# A nanobody against a Saganbacteria DUF167 protein

How does a binder hold a surface that mixes oily side chains with exposed backbone? Hydrocarbon calls for a close-fitting nonpolar partner, while backbone polar groups need hydrogen bonds to replace the water they lose. Our target, a DUF167 domain-containing protein from Saganbacteria, presents both across a loop, neighbouring strands and part of a helix. All structures and binding effects here are computed predictions, not experimental findings.

The target sequence: MASKSGLKSNNFMTEILVEIRVVLNADHNELKGSRLYLASPEHNNQTNEILIDLMAEHYNVKKNKIKIMKGLNSLQKTIKII

The starting binder, a 114-residue nanobody: QVQLVESGGGLVQAGGSLRLSCAASGSVSNILAMGWYRQAPGKQRELVAAIKILGQIGYADSVKGRFTLSRDNAKNTVYLQMNSLKPEDTAVYYCNVRKAEQYWGQGTQVTVSS

The predicted pose of the binder on its target:
């Protein structure tokens, strides 16, 4: 949990990371807390695109401010919000 | 659309302590980070301490071990406990909330006398 990044790092306030767990086979697509519920039965590139859209809407930022940093092909993802 | 109310500043002797509070209200959902900056006369505003949405806390090197930032998520409030204060900590302290944009408090003066 604890990051080594301190305030010496010029990116502390521009490197906002959130952890997202994807839950497949949901009734509908929904970002709720740290969970991304997807109706899809499997994870693929389309589900990553949906994640980016939902997160951008949730945080009221442009899509290009949302980057998947870790877990591109995993249900557990680390997302950067610029 | 976010309002910030700071409190807790004042005059204190070197070695003393102060606790700053900053309460956020208005559109307070999805705050990505909250924290404190300070600006001394003739100097640039500098980040002192901040807490990110996942709970990661960062401190300026000059305050590590002396200042402790905490957050009450239910109240959208951050606290800065400032111990072992030094004259060089004298500054106006500003609360900052980061969402898509940054929001600033009006500042609270901290003055540390030798």
């Amino acid at each position: 949990m604890a990051s080594k990044s301190g305030l010496k790092s010029n990116n502390f306030m521009t490197e906002i990371l959130v952890e997202i767990r994807v839950v497949l086979n949901a009734d509908h697509n929904e970002l709720k807390g740290s969970r991304l519920y997807l109706a899809s039965p499997e994870h693929n590139n389309q589900t990553n695109e949906i994640l980016i859209d939902l997160m951008a809407e949730h945080y009221n930022v442009k899509k290009n401010k949302i980057k998947i940093m870790k877990g591109l092909n995993s249900l557990q993802k680390t997302i950067k919000i610029i | 659309q976010v309002q910030l109310v700071e409190s807790g500043g004042g005059l204190v002797q070197a070695g003393g302590s102060l606790r700053l509070s900053c309460a956020a209200s208005g559109s307070v959902s999805n705050i990505l980070a909250m924290g404190w900056y300070r600006q001394a006369p003739g100097k640039q505003r500098e980040l002192v301490a901040a807490i990110k949405i996942l709970g990661q806390i960062g401190y300026a090197d000059s305050v590590k071990g002396r200042f402790t930032l905490s957050r009450d998520n239910a109240k959208n409030t951050v606290y800065l406990q400032m111990n072992s204060l030094k004259p060089e900590d004298t500054a106006v302290y500003y609360c900052n909330v980061r969402k898509a944009e940054q929001y600033w408090g009006q500042g609270t003066q901290v003055t540390v006398s030798s």

Numbering is sequential along each chain, without an antibody scheme. Every substitution is in the binder, and each mutant is built from and compared with the running best, initially the starting design.

## Around the target's loop and hydrophobic patch

Is this binder improved by Gly58 to Leu, in CDR2? It appears not; predicted binding worsens sharply. The glycine only grazes the target's Leu7 and Phe12, and the mutant cannot be placed reliably on the target. There may be no room for a side chain, or the backbone may need glycine's flexibility.

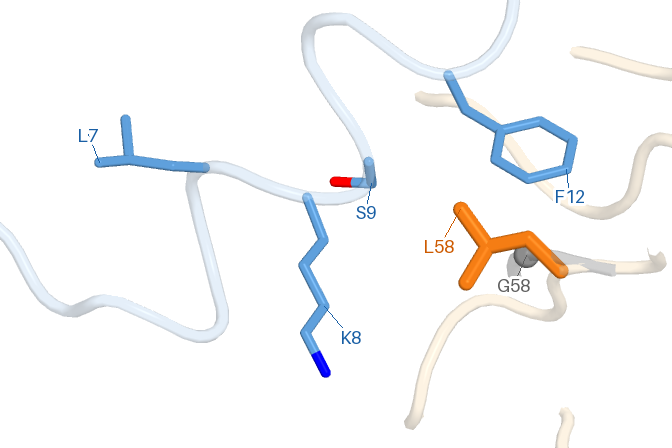
Gly58 to Leu near target Leu7 and Phe12, with the old residue gray, the new side chain orange and target residues blue. In every panel, a dashed line is a polar contact in that particular model; the discussion ignores those that don't recur across predictions.

Would Leu32 to Ile, in CDR1, make the binder better? Probably not; it looks far worse. The leucine rests on a hydrophobic patch formed by the target's Ile16, Tyr59 and Ile81, whereas the mutant finds no convincing binding position. Isoleucine is just as oily but branches nearer the backbone, so shape seems to matter.

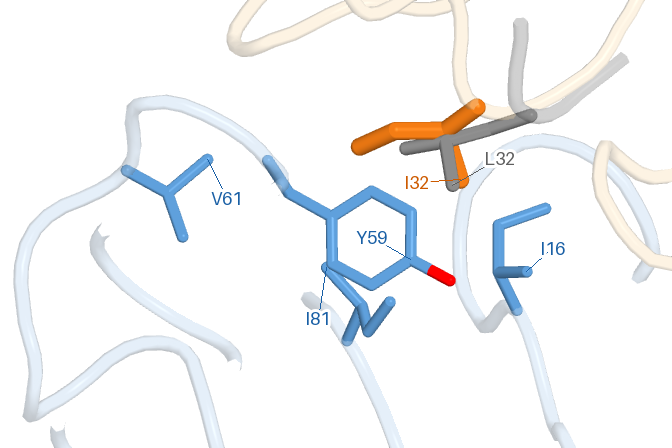
Leu32 to Ile beside target Ile16, Tyr59 and Ile81.

Would swapping the running best for a mutant with Ala33 to Tyr in CDR1 and Tyr59 to Arg in CDR2 improve our hit? No, the prediction is a large setback. The alanine lies against target Met13, and the binder's Tyr59 brushes target Leu7. With both replaced, the complex becomes uncertain. A ring could crowd the methionine, but we cannot separate that from the new charge.

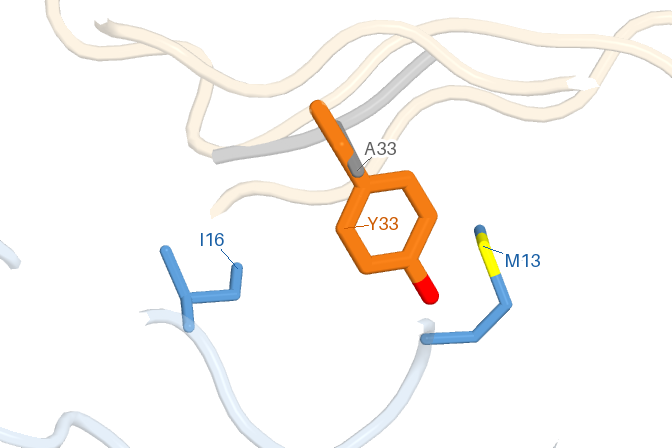
Ala33 to Tyr beside target Met13 and Ile16.

What's the predicted effect of Arg98 to Leu with Ala100 to Ile, both in CDR3? Strongly negative. The arginine hydrogen-bonds to the backbone of target Met13 and Ile82 and leans on Ile16; the alanine skims target Tyr59, Asn60 and Val61. The mutant has no dependable binding mode. Lost polarity or added bulk could be responsible, and the starting design remains the running best.

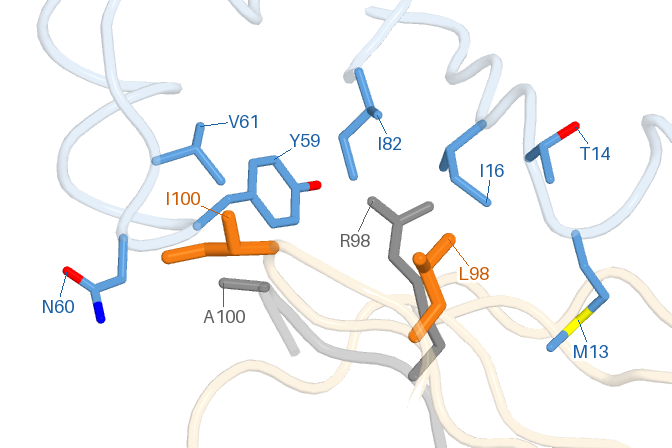
Arg98 to Leu and Ala100 to Ile near target Met13, Ile16, Asn60 and Ile82.

## CDR2 and CDR1 against the strands and loop

Is this binder improved by Leu54 to Gln, in CDR2? It appears so; predicted binding improves. The leucine lies along the target's Leu17, Val18 and Glu19. Glutamine keeps touching the last two and adds a hydrogen bond to the Glu19 backbone, which suggests that this strand welcomes a polar tip. The binder's Tyr37 and Asn96 also gain contact with target Met13. We carry Gln54 forward.

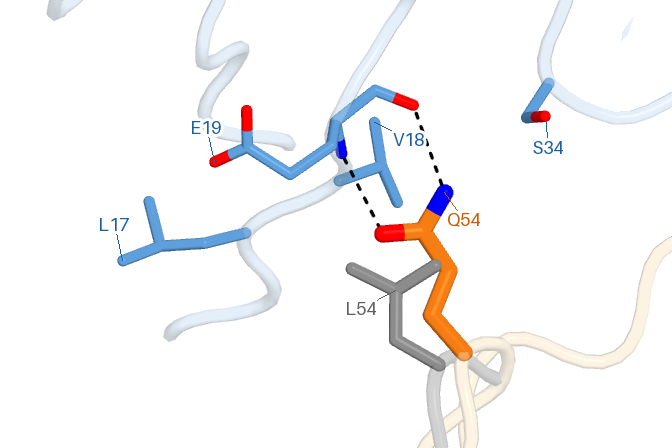
Leu54 to Gln beside target Leu17, Val18 and Glu19.

Would Ala50 to Thr, in CDR2, make the binder better? Probably not; it looks much worse. Alanine meets target Phe12, while threonine meets Met13 instead. The binder's Leu47 loses target Leu7, and its Asn96 loses target Met13. A branched, polar side chain may fit poorly where a methyl group suffices.

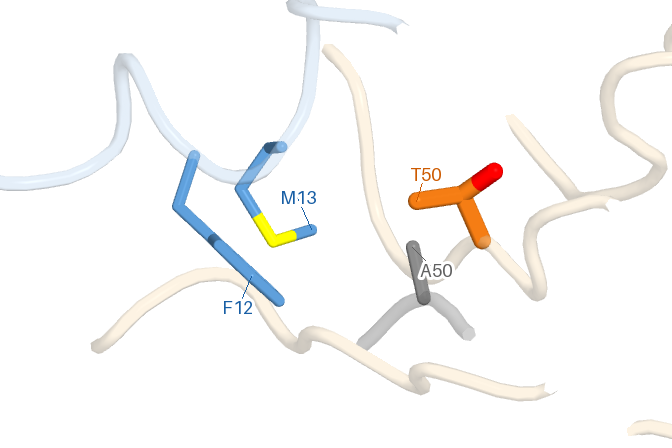
Ala50 to Thr beside target Phe12 and Met13.

Would trading the running best for the Leu32 to Glu mutant improve our hit? No, a severe setback is predicted. Leucine's contacts with target Ile16, Tyr59 and Ile81 give way to a complex that cannot be modelled with confidence. Burying a carboxylate in that patch would probably cost it water without supplying a compensating charge.

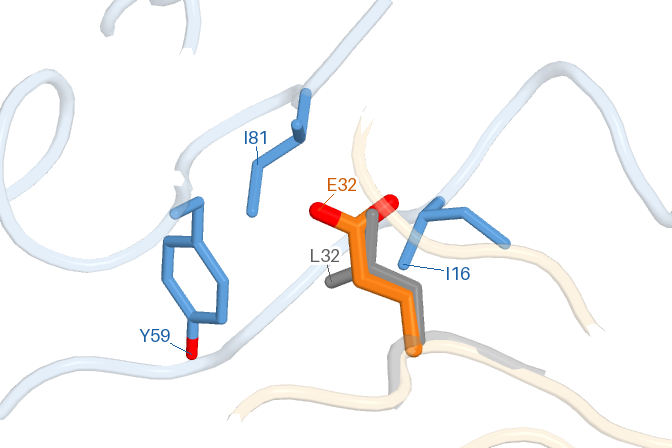
Leu32 to Glu, laid onto the earlier design's pose, beside target Ile16, Tyr59 and Ile81.

What's the predicted effect of Leu32 to Ile together with Ile57 to Phe in CDR2? Negative, and heavily so. This time isoleucine reaches the same three target residues as leucine, and position 57 only grazes target Phe12 before and after. However, the binder's Asn30 loses target Tyr59, and its Leu47 loses target Leu7. Either substitution could contribute, though Ile32 has already fared badly alone.

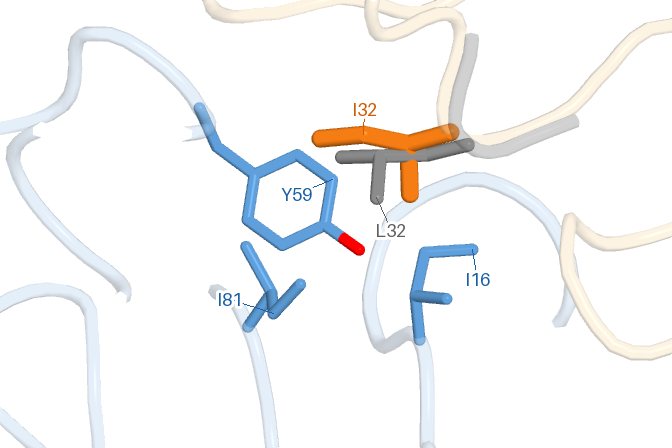
Leu32 to Ile against target Ile16, Tyr59 and Ile81.

## The target's loop and its backbone

Is this binder improved by Arg98 to Lys? It appears not; predicted binding hardly changes. Arginine's hydrogen bonds to the backbone of target Met13 and Ile82 are replaced by simple contact with Met13, Ile16 and Ile82. A long, positively charged side chain may therefore be enough. The binder's Leu47 and Asn96 lose the same contacts as in the Thr50 mutant, so those losses alone probably do not explain that earlier result. Arginine stays.

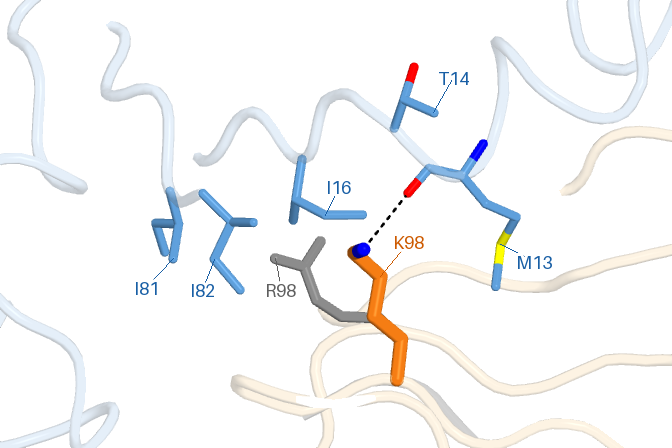
Arg98 to Lys near target Met13, Ile16 and Ile82.

Would Lys52 to Leu with Gln56 to Glu, both in CDR2, make the binder better? Probably, yes. Lysine hydrogen-bonds to the backbone of target Phe12 and Glu15 and touches Phe12 and Ile16; leucine keeps only the Phe12 contact. Position 56 goes from brushing that ring to resting against it, and the binder's Arg98 gains a hydrogen bond to the target's Thr14 backbone. Perhaps the lysine's bonds do not repay partly burying its charge, but neither substitution can claim the gain alone. Both enter the running best.

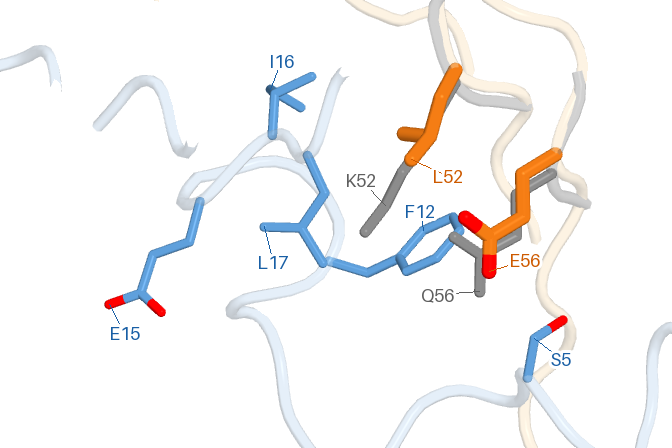
Lys52 to Leu and Gln56 to Glu near target Phe12, Glu15 and Ile16.

Would replacing the running best with a mutant carrying Leu52 to His and Tyr59 to Phe improve our hit? Yes, an improvement is predicted. Histidine keeps the contact with target Phe12, regains Ile16 and hydrogen-bonds to the Phe12 backbone. Its ring offers a flat face and a polar nitrogen without needing a charge. The binder's residue 59 makes a backbone-to-backbone hydrogen bond with target Leu7 as either tyrosine or phenylalanine. The contacts point toward histidine, although it is not tested alone, and we keep both.

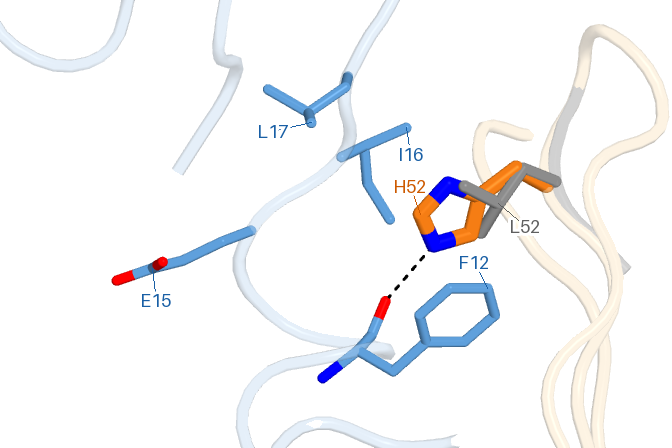
Leu52 to His beside target Phe12, Glu15 and Ile16.

What do Ala100 to Val and Gln102 to Gly, in CDR3, do to predicted binding? The effect is negative. Valine sits against target Asn60 and Val61, which alanine only skims, while glycine gives up glutamine's light touch on target Met13 and Thr14. Glycine might loosen the loop or valine might crowd it; the contacts do not settle which.

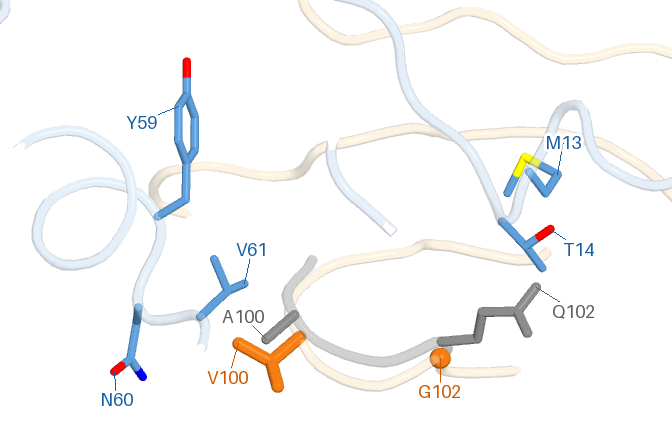
Ala100 to Val and Gln102 to Gly near target Met13, Thr14, Asn60 and Val61.

Is this binder improved by Gly35 to Leu, in CDR1? It appears not; predicted binding falls steeply. Leucine makes no more contact with target Met13 than glycine does, yet the binder's Ala33 and Tyr37 both lose that methionine, and its Ala50 loses target Phe12. The glycine seems to leave space that the target's loop needs.

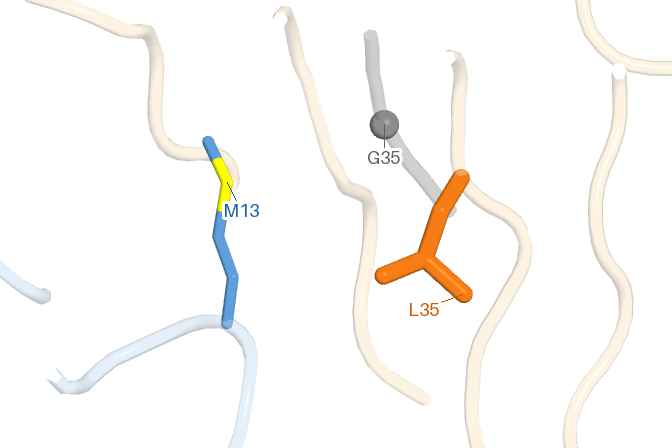
Gly35 to Leu beside target Met13.

## The target's strands and helix

Would Gln54 to His make the binder better? Probably not; it looks far worse. Histidine still touches target Val18 and reaches Ser34, but glutamine's hydrogen bond to the Glu19 backbone disappears. The stiffer ring apparently cannot put a polar group in the same place.

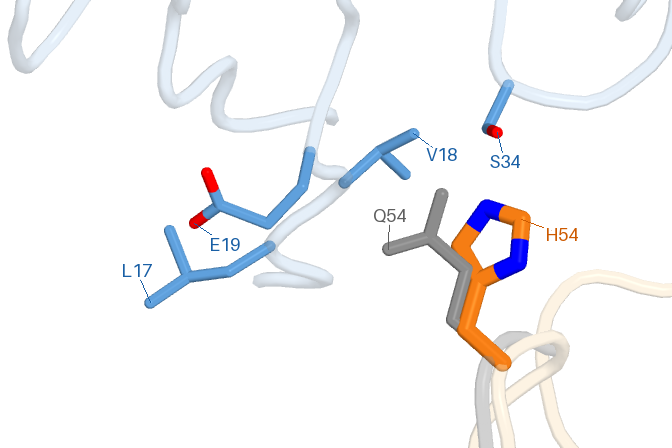
Gln54 to His near target Val18, Glu19 and Ser34.

Would swapping the running best for the Leu32 to Thr mutant improve our hit? No, the expected result is a large setback. Threonine retains target Ile16 and Tyr59 but loses Ile81. The binder's Asn30 also loses a hydrogen bond to target His58, while its Arg98 gains contact with target Thr14. Shorter, polar and branched like isoleucine, threonine seems to fill the patch poorly.

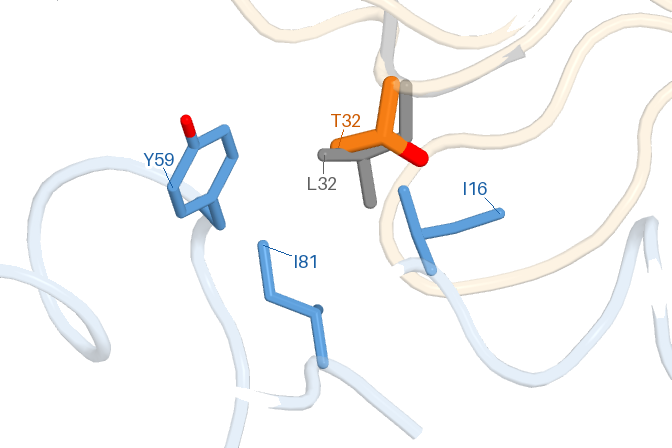
Leu32 to Thr beside target Ile16, Tyr59 and Ile81.

What's the computed effect of Asn30 to Tyr, in CDR1, with Gln54 to Met? Sharply negative. Tyrosine still lies against the target's helical His58 and Tyr59, but lacks asparagine's hydrogen bonds to the His58 side chain and backbone. Methionine keeps target Val18 but loses the bond to Glu19. Both positions give up polar links, and we cannot divide the cost between them.

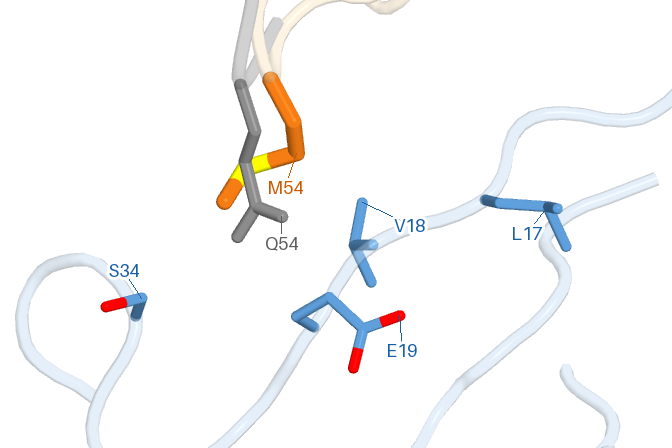
Gln54 to Met near target Val18 and Glu19.

Is this binder improved by Gln54 to Asn? It appears not; modelled binding is much worse. The same amide on a shorter arm bonds to the backbone of target Leu17 instead of Glu19, and the Val18 contact goes. Reach seems to count alongside polarity.

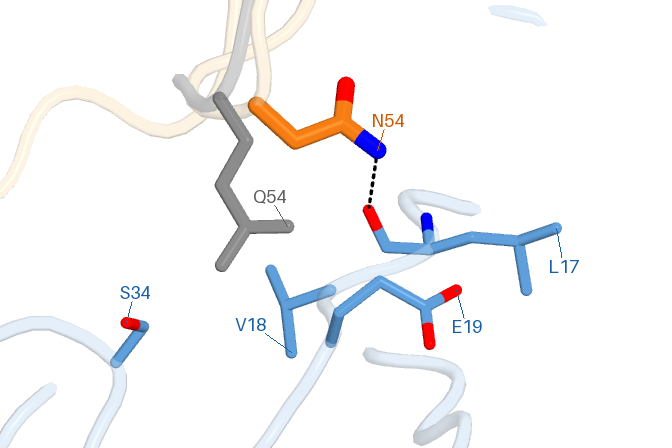
Gln54 to Asn beside target Leu17, Val18 and Glu19.

Would Ile53 to Val, in CDR2, make the binder better? Probably not; it looks about the same. Isoleucine lightly touches target Ile16, Val18 and Tyr59, and valine only the last two, while the binder's Gln54 gains side contact with target Glu19. The missing carbon seems to contribute little, and isoleucine stays.

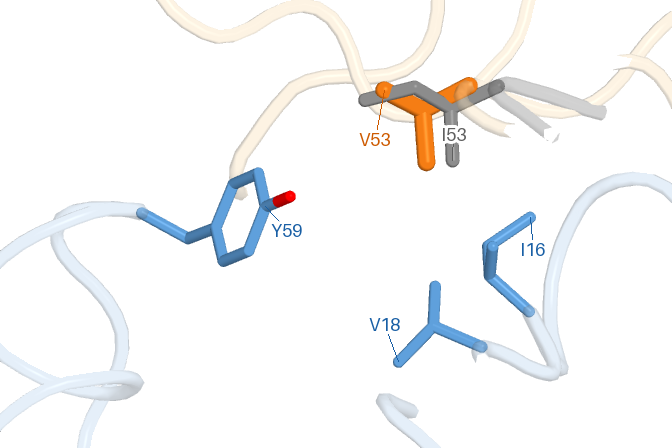
Ile53 to Val near target Ile16, Val18 and Tyr59.

## What this target wants from a binder

The best design overall carries Lys52 to His, Leu54 to Gln, Gln56 to Glu and Tyr59 to Phe, all in CDR2. It is predicted to bind far better than the start, with a confidently modelled interface.

Its sequence: QVQLVESGGGLVQAGGSLRLSCAASGSVSNILAMGWYRQAPGKQRELVAAIHIQGEIGFADSVKGRFTLSRDNAKNTVYLQMNSLKPEDTAVYYCNVRKAEQYWGQGTQVTVSS

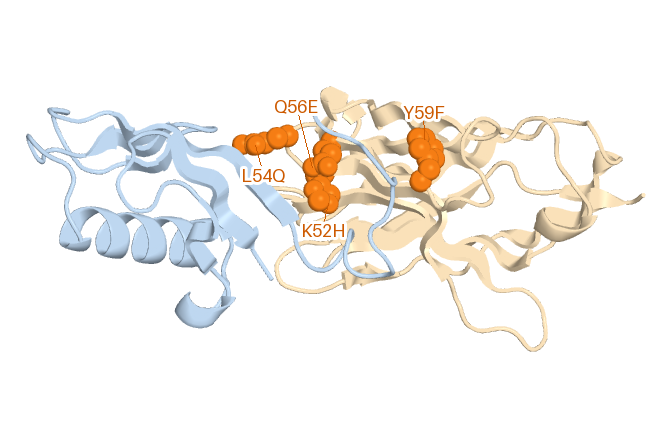
The final complex, with the target pale blue, the binder pale orange and side chains that differ from the start as orange spheres.

The predictions favor leucine at binder position 32, against target Ile16, Tyr59 and Ile81. They favor small residues near the target's Phe12 and Met13: Gly35, Ala50, Gly58 and, less certainly, Ala33. The binder's Tyr37, Leu47 and Asn96 complete the seat for that methionine.

Along the target's backbone, they favor well-placed polar groups. Binder Gln54 has the length to touch target Val18 while bonding to Glu19. Binder position 98 accepts arginine or lysine near target Met13 and Ile82. Binder His52 bonding to target Phe12, and Asn30 to target His58, also look useful, though evidence for them, as for Glu56 and Phe59, comes only from paired substitutions.

The predictions argue against bulk at the small positions, against charge or branching near the backbone at 32, and against a ring or shorter amide at 54. On this surface, a side chain's shape and reach appear to matter as much as its chemical class.